User: What surface does this antibody Fv cover on its target, a YolD-like family protein from Bacillaceae?

Target: MIPNEKRKRIQLLISESMEFHFDLSFVYLQGDHIVHFIGTVHYWNEDSGEIRIVNSFNDVVRMKLVNLIAVYIIK

Starting Fv: VH: QITLKESGPTLVKPTQTLTLTCTVSGFSLTRHDIHWIRQPPGKALEWLGVIRANGNKLYNAAFMSRLTITKDNSKNQVVLTMNNMDPVDTATYYCAREGLSMMIIDYWGQGTLVTVSS VL: DIQMTQSPSSLSASVGDRVTITCKASQDIDHLVAWYQQKPGKAPKLLIYDASKRHTGVPDRFSGSGYGTDFTFTISSLQPEDIATYFCQQAENLTWTFGQGTKLEIK

A model of the two together, with the target as the first chain:
């Protein structure tokens, strides 16, 4: 479970990536593996917590916010 | 007021290259993906491709050998180029804006009918 | 490619009737389907997205449901102005595909 303040910051970054089309670095749990993915947020369903991220090769990652470990801006 | 308007030739001869310009107003091309979609008379819509807000492109595999989509953000223009036109390419061509976070079209252009005939 | 197959191809109904149109995806697309209305000679108009969410300004008589591969679009009480072709679109991936459409006519 992500603390409320961290969750708010992540949601702000997700919203800004969708609106301004900049990449974020995602660190998330997939099964028992920690996975990294860099891309722009393309879809966010606030009800289900699902987000979809697209990289410059048009690869798509689908994940739930509950599996998210960290998000940060790439310079 | 959000608008998209397609412009270009309405008649093209077989083997010629079609060039259509989509001019947008009321929003920035740096904020929205723009799709090209066509509809042959009496037939289903066909997705041709997209140019993303960040400039990345993706084309329908059936058309990618002869299709190019470009844009000029400062001119509010998206350009479709399709080589080697054939009578089966006769259709109404639409440019369309993808809605933020929706993965669907929220605004369509009026469309322009392009006839490919000798 | 994800194929979208609509049924029926055409439909005649009376004002006030309940109209149902279905769309079947060739693979699981979760809830990622949109429904459009296209009146003769006009560009399509978005009605439903995410399978069941009405777009702004869309009347309550239009609704949608489904998950996975089978999706349903319903007009609860058909109105004269609903003469149009209706079609679905999958939004599961970046290479969009559309159903072939259902032409709705009023008796």
């Amino acid at each position: 479970m992500i603390p409320n303040e961290k969750r708010k910051r992540i949601q702000l970054l997700i919203s800004e990536s969708m609106e301004f089309h900049f990449d974020l670095s995602f660190v998330y749990l997939q099964g028992d593996h920690i996975v990294h993915f860099i891309g722009t947020v393309h879809y966010w369903n606030e009800d289900s917590g699902e987000i979809r991220i697209v990289n410059s090769f048009n690869d798509v990652v689908r994940m739930k916010l509950v599996n998210l470990i960290a998000v940060y801006i790439i310079k | 007021q959000i608008t998209l308007k397609e412009s270009g030739p309405t008649l093209v001869k077989p083997t010629q290259t079609l060039t259509l310009t989509c001019t947008v107003s009321g929003f920035s091309l740096t904020r929205h993906d723009i799709h090209w979609i066509r509809q042959p008379p009496g037939k289903a819509l066909e997705w041709l491709g997209v140019i993303r807000a960040n400039g990345n492109k993706l084309y329908n595999a059936a058309f990618m050998s002869r299709l190019t989509i470009t844009k000029d953000n400062s001119k509010n223009q998206v350009v479709l180029t399709m080589n080697n036109m054939d009578p089966v390419d006769t259709a109404t061509y639409y440019c369309a804006r993808e809605g933020l976070s929706m993965m669907i079209i929220d605004y369509w252009g009026q469309g322009t009918l392009v006839t490919v005939s000798s | 490619d994800i194929q979208m197959t609509q049924s029926p191809s055409s439909l005649s109904a009376s004002v006030g009737d309940r109209v149902t149109i279905t769309c079947k995806a060739s693979q699981d697309i979760d809830h990622l389907v949109a429904w459009y209305q296209q009146k003769p000679g006009k560009a399509p108009k978005l009605l439903i997205y995410d399978a069941s969410k009405r777009h702004t300004g869309v009347p309550d008589r239009f609704s949608g449901s489904g998950y996975g591969t089978d999706f349903t679009f319903t007009i609860s009480s058909l109105q004269p102005e609903d003469i149009a072709t209706y079609f679905c679109q999958q939004a599961e991936n970046l290479t969009w595909t559309f159903g072939q459409g259902t032409k709705l006519e009023i008796k």

Expert: It covers strands bearing aromatic and charged side chains, notably His42, Tyr43, Arg52 and Arg62, along with loop residues and a helical stretch from Met18 to Phe20. All structures and outcomes here are computed predictions, with no experiment behind them. Antibody residues are marked heavy or light, and unmarked residues are the target's. Numbering runs sequentially along each chain.

User: What happens with tyrosine in place of both heavy Met103 and light His31?

Expert: Heavy Met103 in CDR-H3 rests against His42 and Tyr43, while light His31 in CDR-L1 hydrogen-bonds to Tyr43 and Asn45. The variant underperforms in silico against the starting design, our reference. No reliable pose emerges, and neither change can be blamed alone.

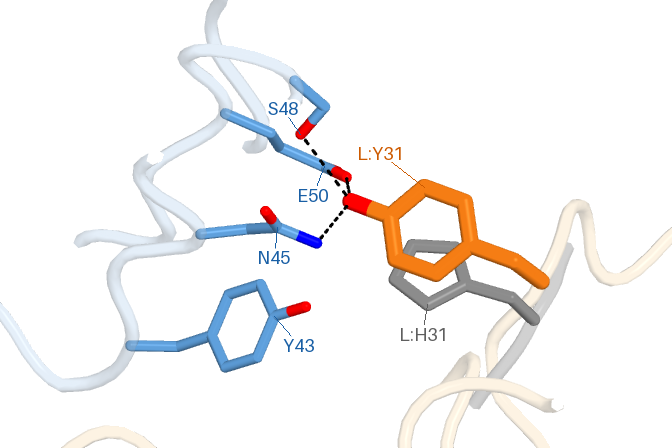
Tyrosine (orange) in place of light His31 (gray), with the target's Tyr43, Asn45, Ser48 and Glu50 in blue. Throughout, dashed lines are the polar contacts of just the one model drawn; the text goes by what most predictions agree on, which may be fewer bonds.

User: And glycine in place of heavy Arg31?

Expert: This CDR-H1 arginine lies against Glu19 and Phe20, with a salt bridge to Glu19 and a backbone hydrogen bond to His21. Glycine is expected to reduce affinity. The pose is uncertain, but losing the charge and packing is a plausible cause.

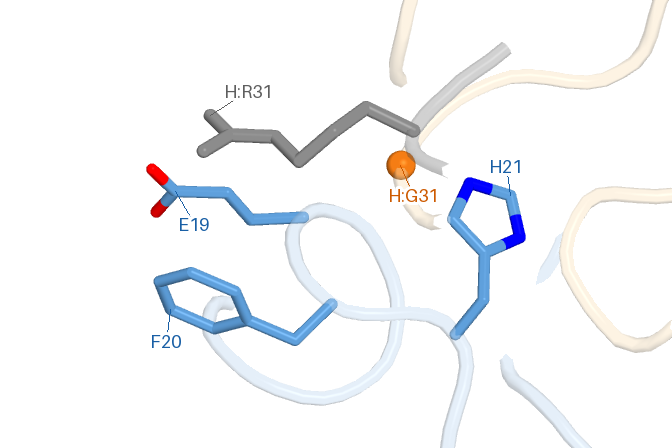
Glycine in place of heavy Arg31, with Glu19, Phe20 and His21.

User: What about glutamine in place of light Glu92?

Expert: The glutamate, in CDR-L3, forms salt bridges with Arg52 and Arg62 and a backbone hydrogen bond with Arg52. The calculation disfavors glutamine. It yields no dependable pose, though a neutral amide presumably suits these arginines less well.

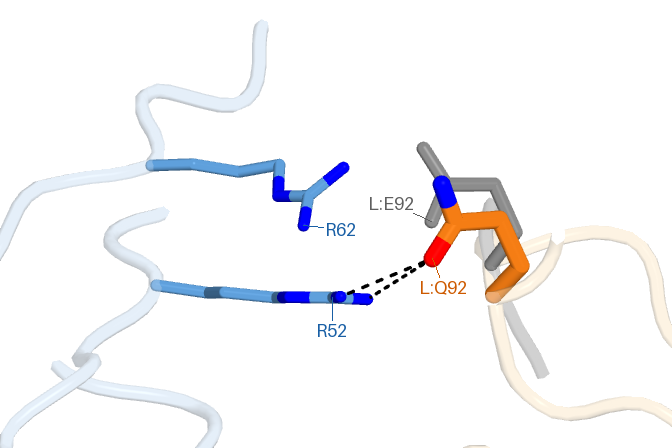
Glutamine in place of light Glu92, with Arg52 and Arg62.

User: Valine in place of light Leu32?

Expert: This CDR-L1 leucine sits against Tyr43 and Arg52. Predicted affinity is about unchanged, so the reference stays. The shorter valine reaches only Tyr43, suggesting that leucine's contact with Arg52 adds little. Heavy Arg52 also trades its Asn58 hydrogen bond for contact with Val54.

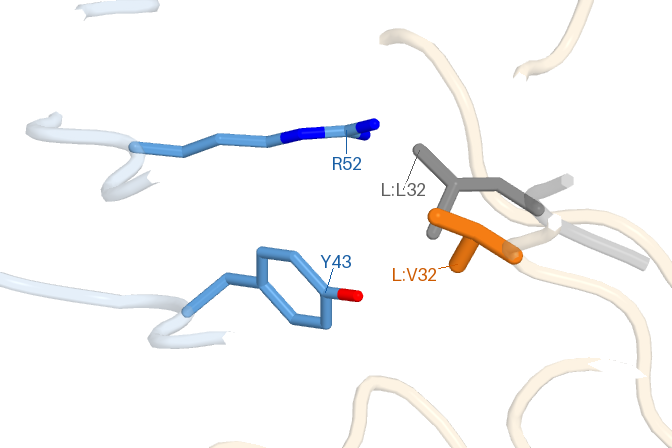
Valine in place of light Leu32, with Tyr43 and Arg52.

User: Aspartate in place of heavy Ser101?

Expert: The serine, in CDR-H3, touches Met18. Aspartate underperforms in silico. Without a trustworthy pose, one can only suspect that a larger, charged group fits poorly here.

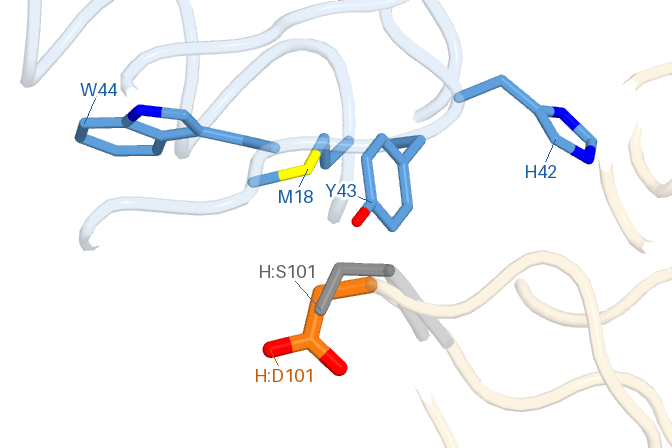
Aspartate in place of heavy Ser101, with Met18, His42, Tyr43 and Trp44.

User: How about lysine in place of heavy Asn54, with threonine in place of heavy Leu100?

Expert: The CDR-H2 asparagine only grazes His21 and Thr40, as the CDR-H3 leucine does Met18 and His21. The pair is expected to enhance affinity and becomes the reference. Lysine forms a salt bridge with Asp23, threonine settles against Met18, and heavy Arg52 meets His42. Firmer contacts probably help, though the credit cannot be divided.

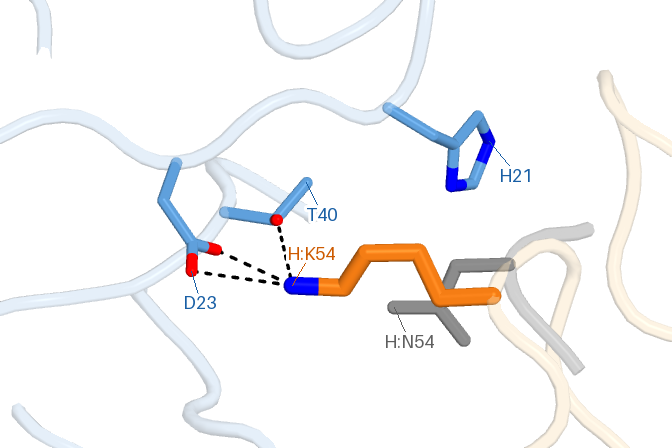
Lysine in place of heavy Asn54, with His21, Asp23 and Thr40.

User: Methionine in place of light Leu32?

Expert: The leucine still contacts Tyr43 and Arg52. Methionine outperforms it in silico by a wide margin and is carried forward. Its partners are the same, so the contacts alone do not explain the gain. A flexible, unbranched chain may fit them more closely than leucine or valine.

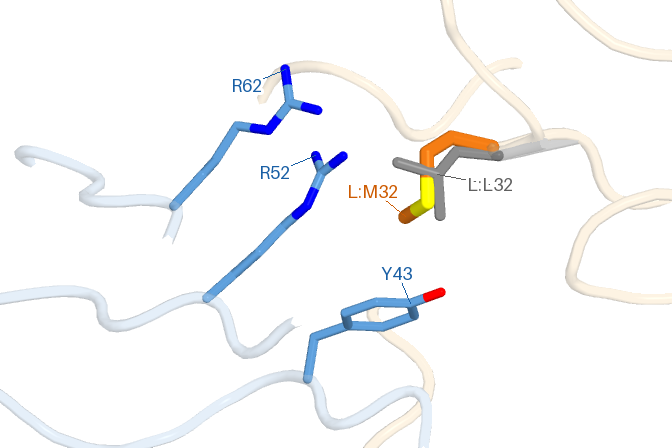
Methionine in place of light Leu32, with Tyr43, Arg52 and Arg62.

User: Valine in place of heavy Arg31?

Expert: Arginine pairs with Glu19, leans on Phe20 and makes a backbone hydrogen bond to His21. Valine is disfavored by the calculation. Of those contacts only the backbone bond survives, which suggests, as glycine does, that the long, charged side chain matters.

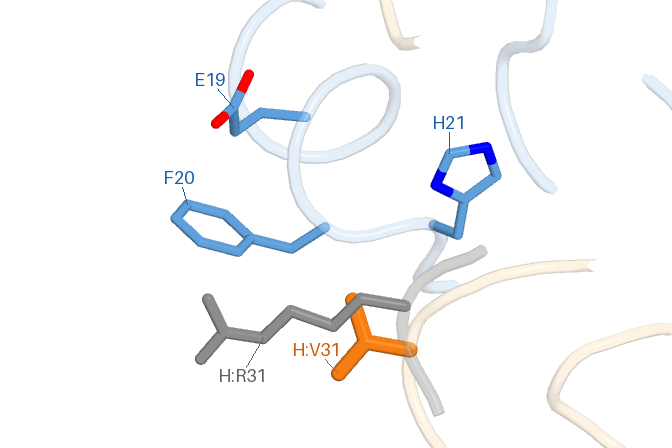
Valine in place of heavy Arg31, with Glu19, Phe20 and His21, and the old binder overlaid on the new pose.

User: What of glutamate in place of light Asp30, plus tyrosine in place of light Glu92?

Expert: In this reference the CDR-L1 aspartate pairs with Arg62, near the like-charged Glu50, while light Glu92 bridges Arg52 and Arg62. Together the changes are expected to reduce affinity. The new glutamate pairs with Arg52 but remains near Glu50. Tyrosine lies against Arg62 and makes a backbone hydrogen bond to it. Losing an acid beside the arginines may be the cost, consistent with the glutamine variant.

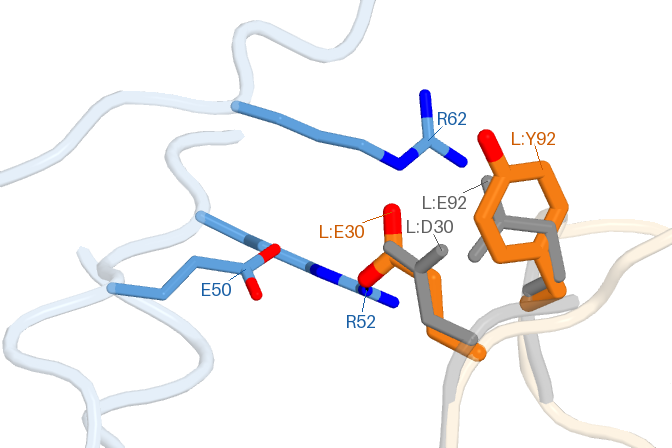
Tyrosine in place of light Glu92 and glutamate in place of light Asp30, with Glu50, Arg52 and Arg62.

User: Glutamate in place of heavy Lys54, and isoleucine in place of heavy Leu58?

Expert: The lysine pairs with Asp23 and hydrogen-bonds to Thr40; the leucine, also in CDR-H2, touches Asn58. This variant underperforms in silico. Isoleucine keeps its contact, but glutamate merely brushes His21, and other contacts with Ser56 and Asn58 vanish while CDR-H3 gains some. Reversing the charge near Asp23 is a likely cause, though it is not isolated.

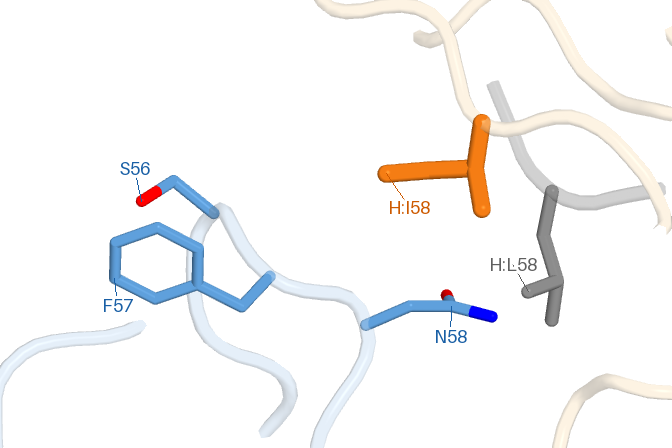
Isoleucine in place of heavy Leu58, with Ser56, Phe57 and Asn58.

User: Glutamate in place of heavy Asp33?

Expert: This CDR-H1 aspartate scarcely reaches His21 and His42. The calculation disfavors the change. Glutamate rests against His21, while heavy Asn56 loses contact with Ser56, so the extra length may disturb the neighboring loop.

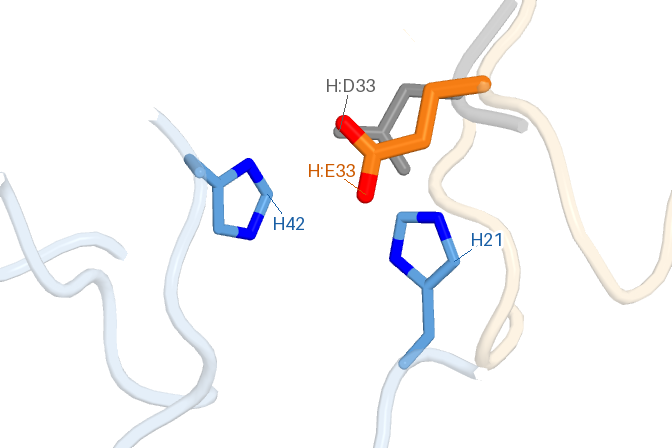
Glutamate in place of heavy Asp33, with His21 and His42.

User: Leucine in place of light Ala91?

Expert: The alanine, in CDR-L3, has only marginal contact with Arg52. Leucine is expected to reduce affinity. It engages Arg52 no better, and although the heavy chain gains hydrogen bonds to His21 and His42, it loses packing against Met18 and His42. The added bulk may displace the heavy loops.

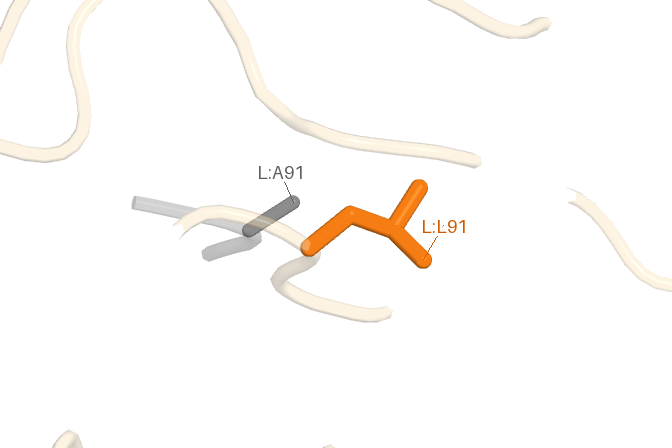
Leucine in place of light Ala91, with no target residue near enough to draw.

User: Glycine in place of heavy Ser101?

Expert: Here the serine touches Met18 and shares a backbone-to-backbone hydrogen bond with Trp44. Glycine is favored by the calculation and joins the reference. It keeps the Trp44 bond without touching Met18, and heavy Lys54 gains contact with His21. Having no side chain may let the loop sit more comfortably against the strand.

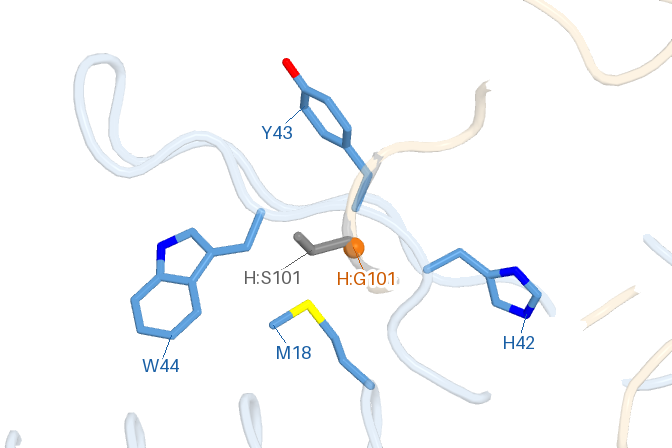
Glycine in place of heavy Ser101, with Met18, His42, Tyr43 and Trp44.

User: Glycine in place of heavy Asp33, with asparagine in place of heavy Gly101?

Expert: The aspartate skims His21 and His42, and heavy Gly101 holds the Trp44 bond. The calculation strongly disfavors this pair. The new glycine makes no steady contact, and asparagine meets Tyr43 but loses the Trp44 bond. CDR-H2 also loses hydrogen bonds to Ser56 and Asn58. Either change could be responsible.

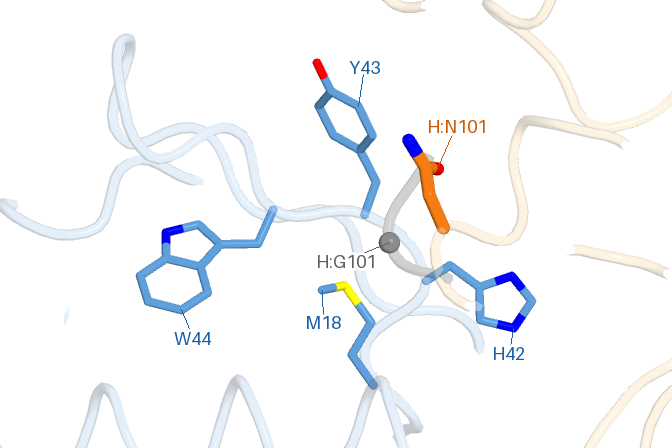
Asparagine in place of heavy Gly101, with Met18, His42, Tyr43 and Trp44.

User: Aspartate in place of heavy Gly101?

Expert: Against glycine, with its backbone bond to Trp44, aspartate is expected to reduce affinity sharply. It touches Met18 but gives up that bond, perhaps because accommodating the side chain moves the backbone.

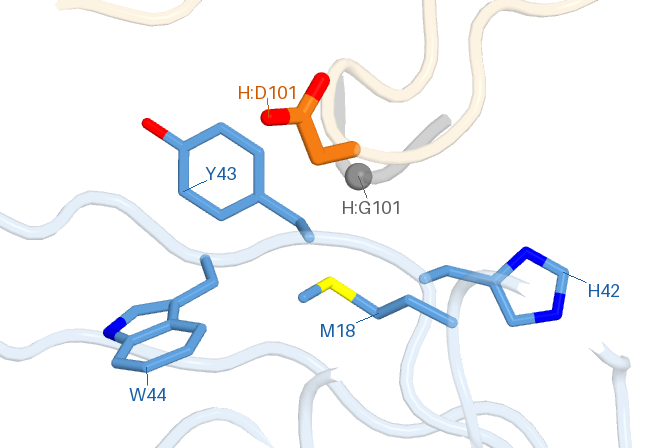
Aspartate in place of heavy Gly101, with Met18, His42, Tyr43 and Trp44.

User: And isoleucine in place of heavy Gly101?

Expert: Glycine's partner is again Trp44. Isoleucine greatly underperforms in silico. It finds no stable contact, heavy Lys54 loses His21 and Thr40, and heavy Thr100 leaves Met18. Since a nonpolar residue also fares poorly, size or backbone geometry seems more important than charge.

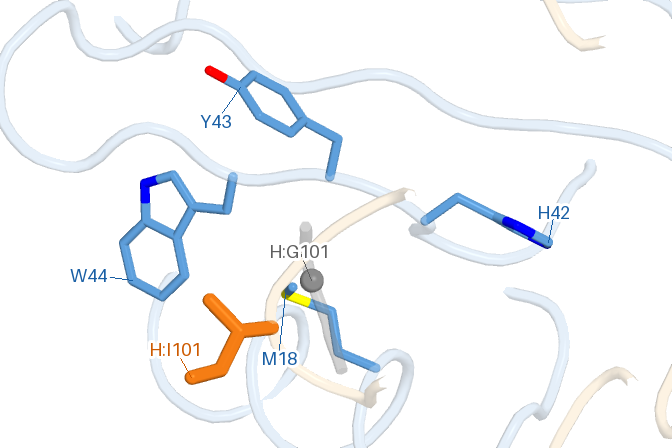
Isoleucine in place of heavy Gly101, with Met18, His42, Tyr43 and Trp44.

User: Threonine in place of heavy Lys57?

Expert: This CDR-H2 lysine hydrogen-bonds to Asn58 through its backbone. The calculation finds little difference, and the reference stands. Threonine keeps the bond, which probably depends little on the side chain.

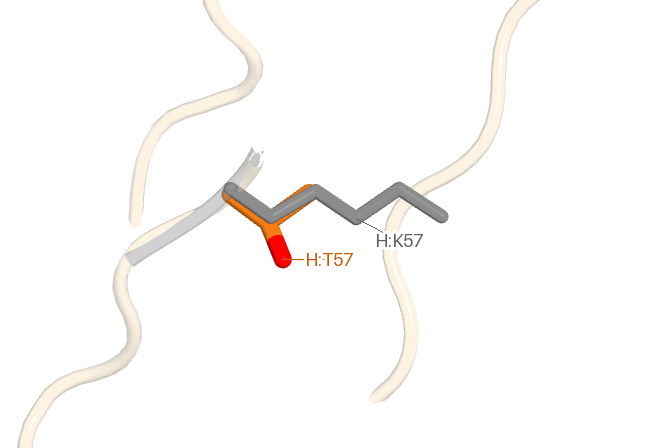
Threonine in place of heavy Lys57, with no target residue near enough to draw.

User: Leucine in place of heavy Ala53?

Expert: The alanine, in CDR-H2, sits against His21. Leucine is strongly disfavored by the calculation. It still touches His21, so the contacts offer no explanation, though the space may be too tight for it.

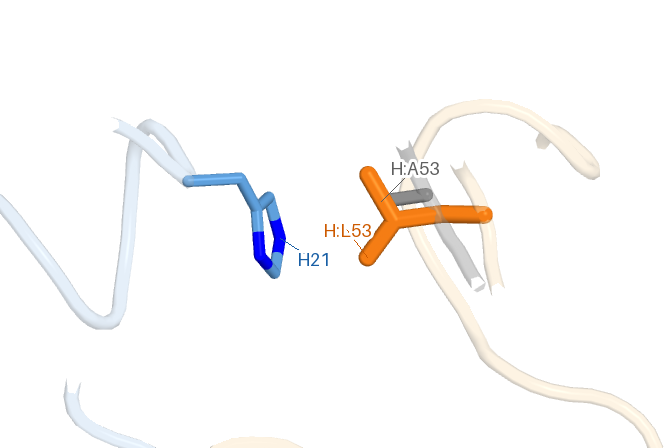
Leucine in place of heavy Ala53, with His21.

User: Which design comes out best, and what does this target want from a binder?

Expert: The best has lysine in place of heavy Asn54, threonine in place of heavy Leu100, glycine in place of heavy Ser101 and methionine in place of light Leu32. It far outperforms the start in silico, and its interface is predicted with confidence.

Final Fv: VH: QITLKESGPTLVKPTQTLTLTCTVSGFSLTRHDIHWIRQPPGKALEWLGVIRAKGNKLYNAAFMSRLTITKDNSKNQVVLTMNNMDPVDTATYYCAREGTGMMIIDYWGQGTLVTVSS VL: DIQMTQSPSSLSASVGDRVTITCKASQDIDHMVAWYQQKPGKAPKLLIYDASKRHTGVPDRFSGSGYGTDFTFTISSLQPEDIATYFCQQAENLTWTFGQGTKLEIK

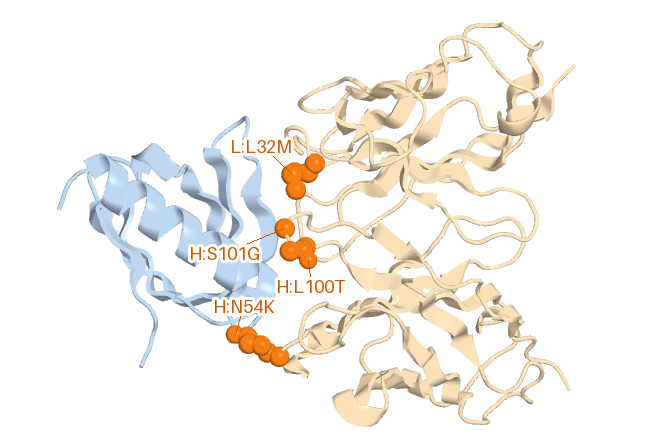
The whole final complex, with the target pale blue, the binder pale orange and changed side chains as orange spheres.

The predictions favor complementary charges: heavy Arg31 facing Glu19, light Glu92 facing Arg52 and Arg62, and probably heavy Lys54 facing Asp23, although that position changes only alongside others. They favor flexible, nonpolar light Met32 against Tyr43 and Arg52, a patch that heavy Met103 also covers. Beside Trp44 they prefer heavy Gly101, which offers a backbone hydrogen bond without bulk.

They argue against removing those charges, putting a sizeable side chain at heavy position 101, or enlarging heavy Ala53, heavy Asp33 or light Ala91, where the smaller residue fares better in each comparison.